The surface our binder covers is mostly helical, with a little strand and loop alongside, and it mixes hydrophobic side chains with charged ones. It belongs to a winged-helix domain of elongation factor SelB from Ardenticatena maritima, and the binder is a nanobody. Every structure and outcome here is computed, and nothing is measured.

Here is the target: MDQLLAAFRAHPTRPPSASEAARMVGEDVLDLLIARGDLVRVSADVLFLPETYAQMVERIQALIRERGSVTVAEVRDQLETSRKYAVALLEHLDERRITRRVGDARVLR

And here is the starting nanobody: QVQLVETGGGLVQPGGSLRLSCTASGFIFGLLNNTWYRQAPGKQRELVAVIKSDDGSTNYTDSVRGRFTISRDNTKNMVYLQMNSLKPEDTAVYYCNVRGFSSWGQGTQVTVSS

A model of the two together, with the target as the first chain:
């Protein structure tokens, strides 16, 4: 458990996948961490530490307010992450009705 | 940078009530599990209440169950702690936070004294 959280802290915006995390601590422990809110699942394989998640969501909202919209590439670059994590995060925010897709961009709902 | 701000503390007589409020800069409380903690002088910080993001279910430490109520207003992005039937042992600095956060606000002092 402590080794897993240390791995998340080492690479906050490109953390271990859910599959890698499950291999480190087992599925039951991972499920408990997610259920308690110690990790946030944004897609089947993408997890973040809660504080990182909050910071990224706040940053995305700020970018959209400044620019009117934001693309996946802009999120990837501004959050210093990869397309995998940027797409997962934006799709998650669409599902939560925080953002809405308009063509190749997202706006605030 | 996410910041948490607690307000609503004060001096109150035993049996009294207070309502604490929690705000956060820039992030949406309803996406995460919101918590209240307290720390009395000379003691470790203890969890008081939780409200979960997924279903809004709540849980409380035994010493406050039935007297304190955590709630969330997602339209205002606010989390509250309604404290009723206050006792001297409730005297503490109260902190709001989110499950899994390592950073803390300054807290708000609640003093229950006659």

Numbering runs sequentially along each chain, without an antibody scheme. Mutations are always in the binder, and the residues they touch are the target's. Each step is compared with the reference, the best design so far.

## Step 1

We begin with Phe27→Trp + Leu31→Met + Asn33→Tyr + Ser102→His. In CDR1, Phe27 touches Ala54, Leu31 touches Tyr53 and Arg96, and Asn33 hydrogen-bonds to the Arg36 backbone. In CDR3, Ser102 hydrogen-bonds to Glu51. This variant shows a large predicted loss in affinity. No reliable pose emerges, perhaps because larger side chains crowd the interface.

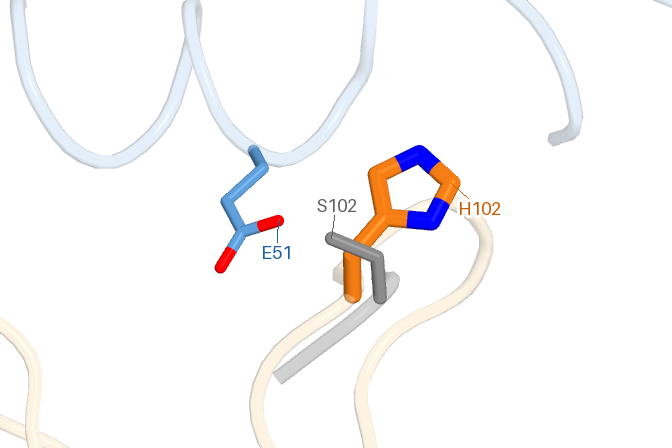
Ser102→His beside Glu51, overlaid on the reference pose, with old side chains gray, new ones orange and target residues blue. In every panel, a dashed line is a polar contact in that particular model; the description keeps to bonds found in a majority of the models.

## Step 2

Next is Phe27→Gln + Gly100→Val + Phe101→Ser + Ser102→Asn. Besides the contacts at 27 and 102, Gly100 grazes Gly37 and Pro50, while Phe101 covers Pro50, Glu51 and Ala54. Versus the reference, predicted binding is far worse. The binder finds no convincing placement, plausibly because two aromatic rings give way to polar groups.

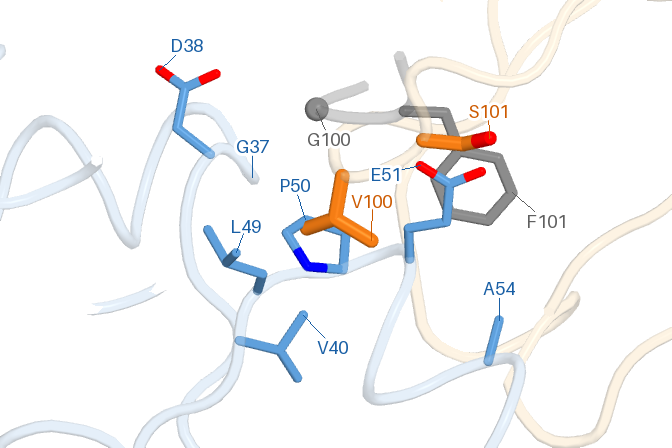
Phe101→Ser + Gly100→Val near Gly37, Pro50 and Ala54, overlaid on the reference pose.

## Step 3

Now take Gly26→Glu + Ile28→Ser + Leu31→Arg + Ser103→Asn. Gly26 brushes Glu58 and Gln61, Ile28 meets Ile98, Leu31 meets Tyr53 and Arg96, and Ser103 hydrogen-bonds to Glu51. In summary, the prediction is a major setback. The pose is unresolved, but both new charges would sit near like charges, which may repel.

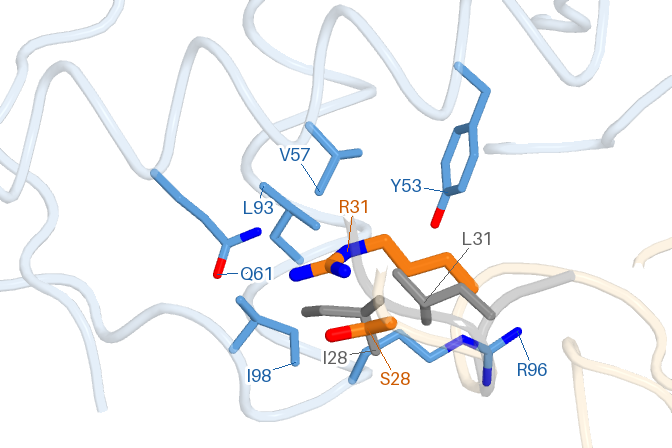
Leu31→Arg + Ile28→Ser near Tyr53, Arg96 and Ile98.

## Step 4

Phe101→Trp + Ser103→Phe changes two CDR3 residues that contact Glu51. At a glance, it seems to hurt predicted binding. Trp101 keeps the old packing and adds a hydrogen bond to the Pro50 backbone, but Phe103 merely leans on Glu51, and Asn33 loses its bond. A ring is probably a poor substitute for a hydroxyl beside that carboxylate.

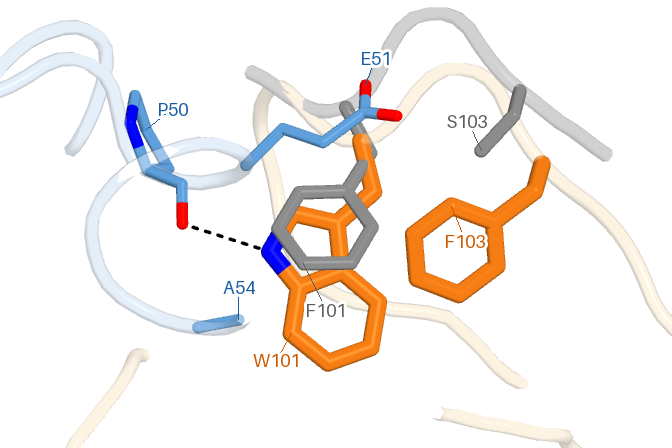
Phe101→Trp + Ser103→Phe with Pro50, Glu51 and Ala54.

## Step 5

In Leu32→Phe + Arg99→Leu, the old leucine rests on Tyr53, and the old arginine on Arg36 and Gly37. The modelled result is a large drop in affinity. Phe32 reaches Pro50, Tyr53 and Ala54, but Leu99 hardly reaches the target. The binder's Val2 and Phe101 both lose Ala54, and Asn33 loses its bond, so the new ring may be displacing its neighbours.

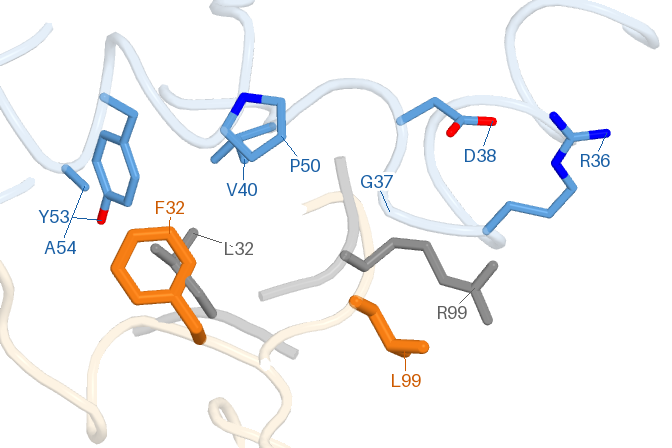
Arg99→Leu + Leu32→Phe near Arg36, Gly37 and Tyr53.

## Step 6

Consider Lys52→Val + Gly100→Trp + Phe101→Lys + Ser103→Lys. Lys52, in CDR2, skims Ala35, and the other three lie by Pro50 and Glu51. This is expected to bind far worse than the reference. No dependable pose appears. Lysines might suit Glu51, but tryptophan probably lacks room, and the ring at 101 is gone.

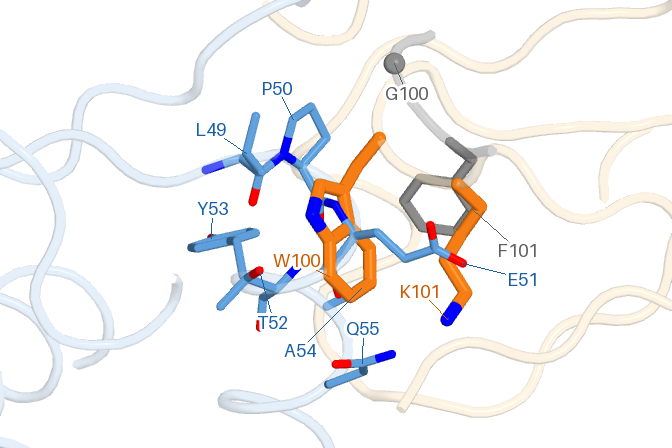
Gly100→Trp + Phe101→Lys near Pro50, Glu51 and Ala54, overlaid on the reference pose.

## Step 7

Then comes Ile28→Pro + Asn33→Asp + Gly56→Asp + Ser102→Lys. Ile28 touches Ile98, Asn33 and Ser102 bond to Arg36 and Glu51, and Gly56 has no steady partner. In sum, we get a predicted improvement, and all four mutations enter the reference.

Pro28 touches Gln61 as well as Ile98. Neither aspartate makes steady contact, and Lys102 keeps only its backbone bond to Glu51. Meanwhile, Phe27 gains Tyr53 and Val57, and Leu31 gains Val57. Proline restricts the backbone and may settle CDR1 against this hydrophobic patch, though we cannot credit it alone.

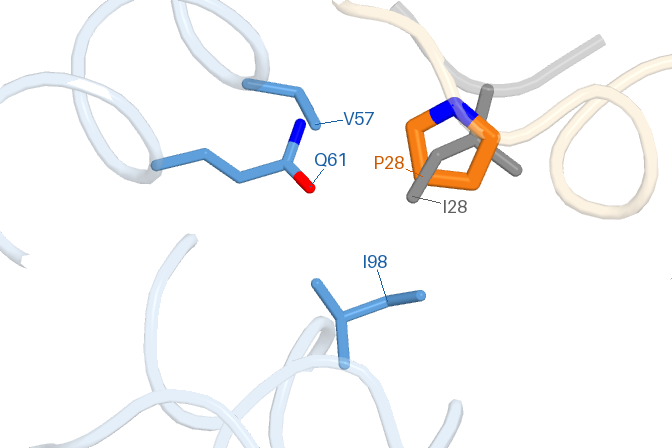
Ile28→Pro with Val57, Gln61 and Ile98.

## Step 8

We turn to Phe27→Tyr + Leu31→Asn + Ser53→Ala + Gly100→Asp. Phe27 and Leu31 now share Tyr53 and Val57, Ser53 grazes Arg96, and Gly100 grazes Gly37 and Pro50. On a quick look, this seems to hurt predicted binding badly. There is no trustworthy pose. An amide at 31 would be poorly matched to its largely hydrophobic surroundings.

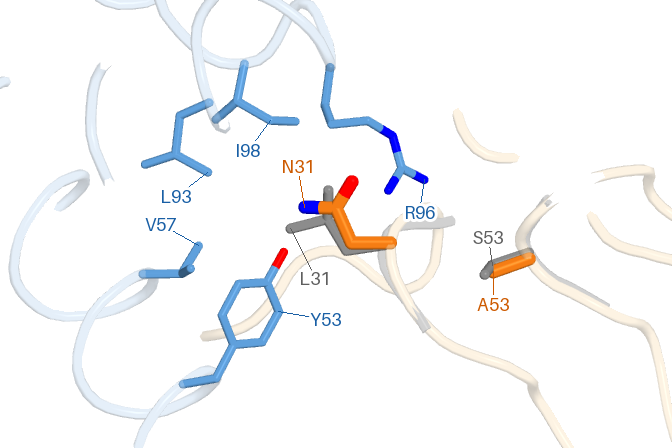
Leu31→Asn + Ser53→Ala near the target's Tyr53, Val57 and Arg96, overlaid on the reference pose.

## Step 9

Here we have Phe27→Tyr + Phe29→Leu. Phe27 lies against Tyr53, Ala54 and Val57, while Phe29 has no steady contact. The variant shows a computed gain in affinity and becomes the reference.

Tyr27 keeps Ala54 and Val57 but leaves Tyr53, and Leu29 makes no steady contact either, so these contacts don't explain the gain. Still, tyrosine is evidently acceptable, which points to the other mutations in step 8.

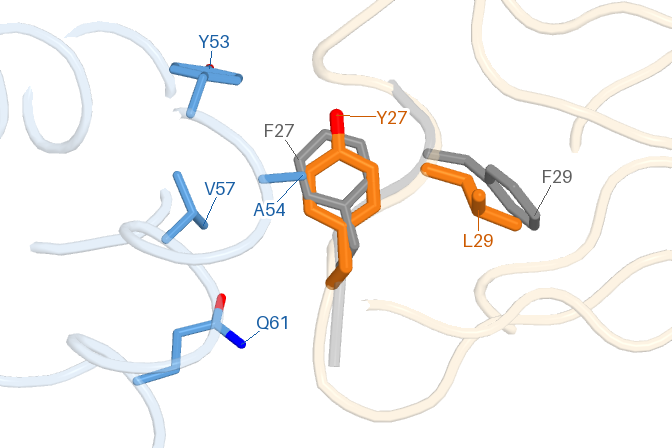
Phe27→Tyr + Phe29→Leu near Tyr53, Ala54 and Val57.

## Step 10

Now for Leu31→Phe + Leu32→Val. Leu31 nestles among Tyr53, Val57, Arg96 and Ile98, with a backbone hydrogen bond to Arg96, and Leu32 touches Val40 and Tyr53. Against the reference, modelled binding is much weaker. No clear pose forms. Both replacements are hydrophobic, which suggests that shape matters too.

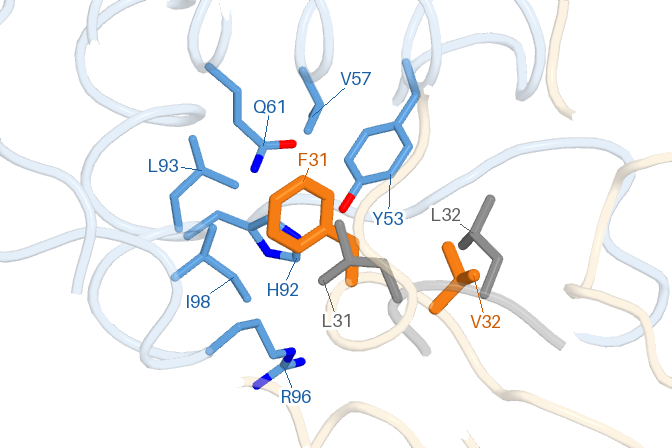
Leu31→Phe + Leu32→Val near Tyr53, Val57 and Arg96.

## Step 11

Tyr27→Ala + Phe101→Leu replaces two rings that share Ala54. Overall, it is a severe predicted setback. Leu101 keeps the same partners, but Ala27 only brushes Ala54 and Gln61. Gly26 and Leu31 lose their backbone bonds to Gln61 and Arg96, so the ring at 27 may help brace CDR1.

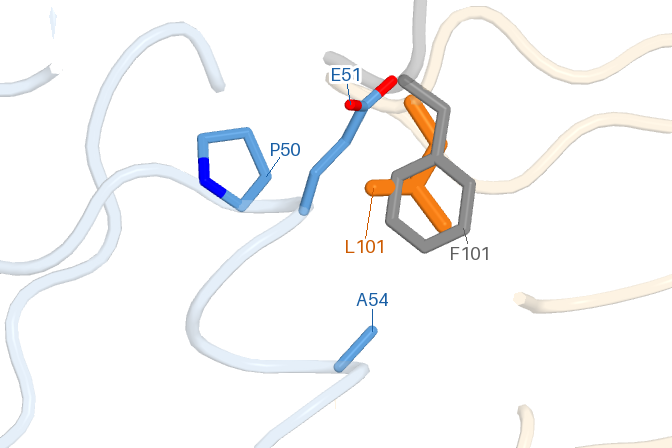
Phe101→Leu with Pro50, Glu51 and Ala54.

## Step 12

With Gly26→Leu + Pro28→Arg, we alter a glycine whose backbone bonds to Gln61 and a proline touching Gln61 and Ile98. At first sight, predicted binding suffers. Leu26 keeps that bond and adds Glu58, Ala62 and Arg65, while Arg28 bonds to Gln61 and retains Ile98. Yet Tyr27 loses Val57, so added contacts at the rim may not repay looser central packing.

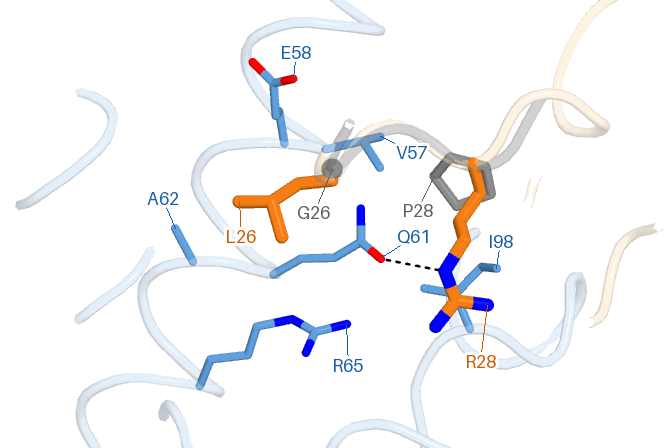
Gly26→Leu + Pro28→Arg near Val57, Glu58 and Gln61.

## Step 13

Pro28→Glu + Ser53→Asn changes the same proline, along with the serine skimming Arg96. This variant has a predicted loss in affinity. Glu28 bonds to Gln61 but gives up Ile98, and Asn53 remains marginal. Gly26 loses its bond and Tyr27 again loses Val57, consistent with proline holding the loop in shape.

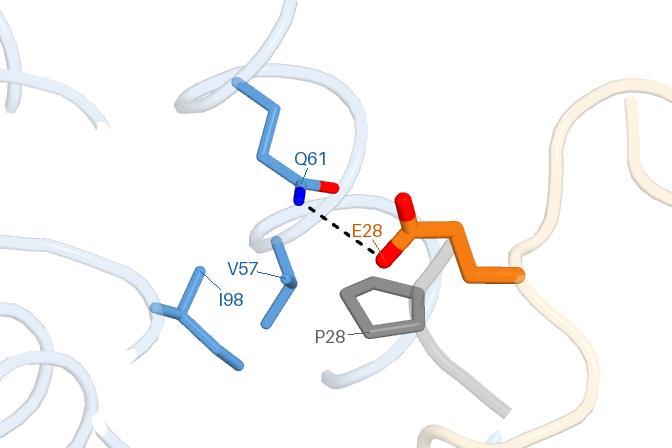
Pro28→Glu with Val57, Gln61 and Ile98.

## Step 14

Next, Gly26→Leu + Tyr27→Arg + Leu31→Asp + Ser53→Gln. Gly26 bonds to Gln61, Tyr27 and Leu31 flank Val57, and Ser53 grazes Arg96. Compared with the reference, it is predicted to bind far worse. The placement is uncertain. Burying charges on a hydrophobic patch is probably costly, even with Arg96 near the aspartate.

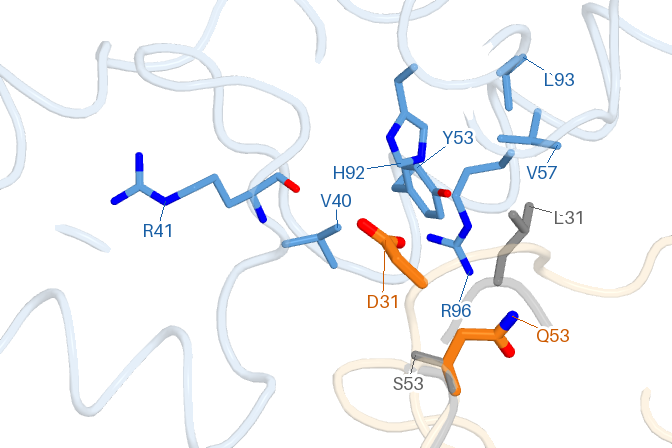
Leu31→Asp + Ser53→Gln near the target's Tyr53, Val57 and Arg96, overlaid on the reference pose.

## Step 15

Take Tyr27→Phe + Pro28→Ile + Leu32→Asn + Asp56→Gly. Three of these restore starting residues, while Leu32 sits on Val40 and Tyr53. The computed verdict is a large setback. The binder adopts a different pose: Phe27, Ile28 and Asn32 gather around Gln55, and Ile28 also touches Pro12. Losing leucine's hydrophobic contact may help release the original arrangement.

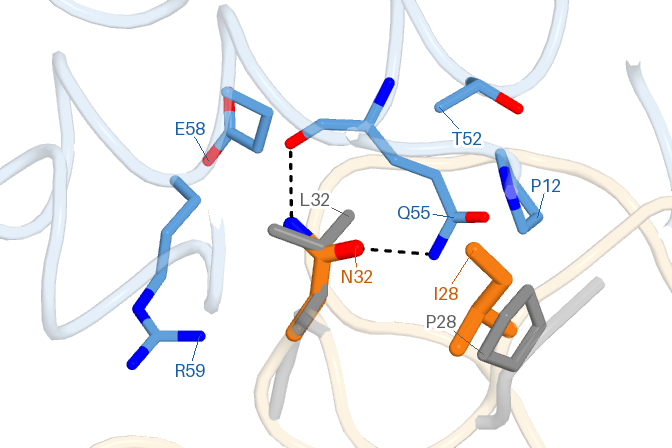
Leu32→Asn + Pro28→Ile near Pro12 and Gln55, with the two binders superimposed.

## Step 16

Here is Gly30→Asn + Leu31→Tyr + Ser53→Arg + Ser103→Glu. Gly30 and Leu31 make backbone bonds to Arg96, Ser53 brushes it, and Ser103 bonds to Glu51. On inspection, predicted binding suffers greatly. No pose is credible. Tyrosine may not fit, and Arg53 and Glu103 would each face a like charge.

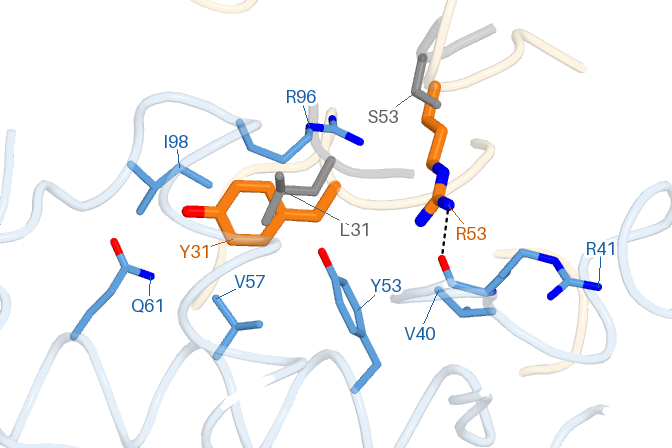
Leu31→Tyr + Ser53→Arg near the target's Tyr53, Val57 and Arg96.

## What the target wants

The best design comes from step 9 and carries Phe27→Tyr + Ile28→Pro + Phe29→Leu + Asn33→Asp + Gly56→Asp + Ser102→Lys. It is predicted to bind far better than the start, with a confidently modelled interface.

Its sequence is: QVQLVETGGGLVQPGGSLRLSCTASGYPLGLLDNTWYRQAPGKQRELVAVIKSDDDSTNYTDSVRGRFTISRDNTKNMVYLQMNSLKPEDTAVYYCNVRGFKSWGQGTQVTVSS

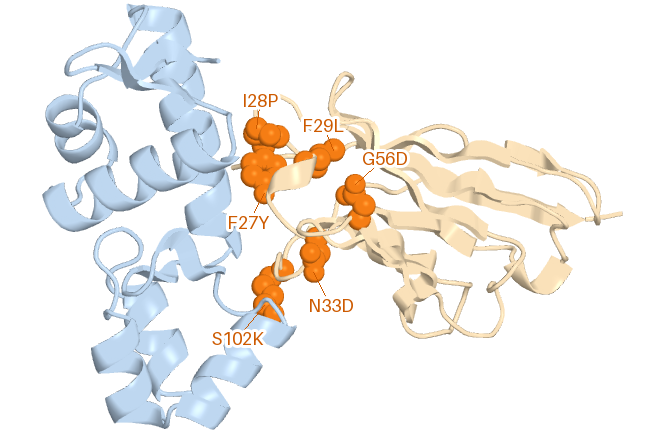
The final complex, with the target pale blue, the binder pale orange and side chains that differ from the start as orange spheres.

Because mutations always come in groups, the lessons for single positions are inferences. In CDR1, the predictions favor tyrosine at 27, proline at 28 and leucines at 31 and 32, together covering the target's Val40, Tyr53, Ala54, Val57 and Ile98. Every variant replacing Leu31 lacks a reliable pose. Glycines at 26 and 30 add backbone bonds to Gln61 and Arg96.

In CDR3, they favor Arg99 along the target's Arg36 and Gly37, a small glycine at 100, and Phe101 over Pro50 and Ala54. Ser103 offers Glu51 a hydrogen bond, and Lys102 forms a salt bridge with Asp38 in the final model.

They disfavor polar or charged replacements on the hydrophobic patch, extra bulk at 31 or 100, like charges facing Arg96 or Glu51, and rim contacts gained at the expense of packing on Val57.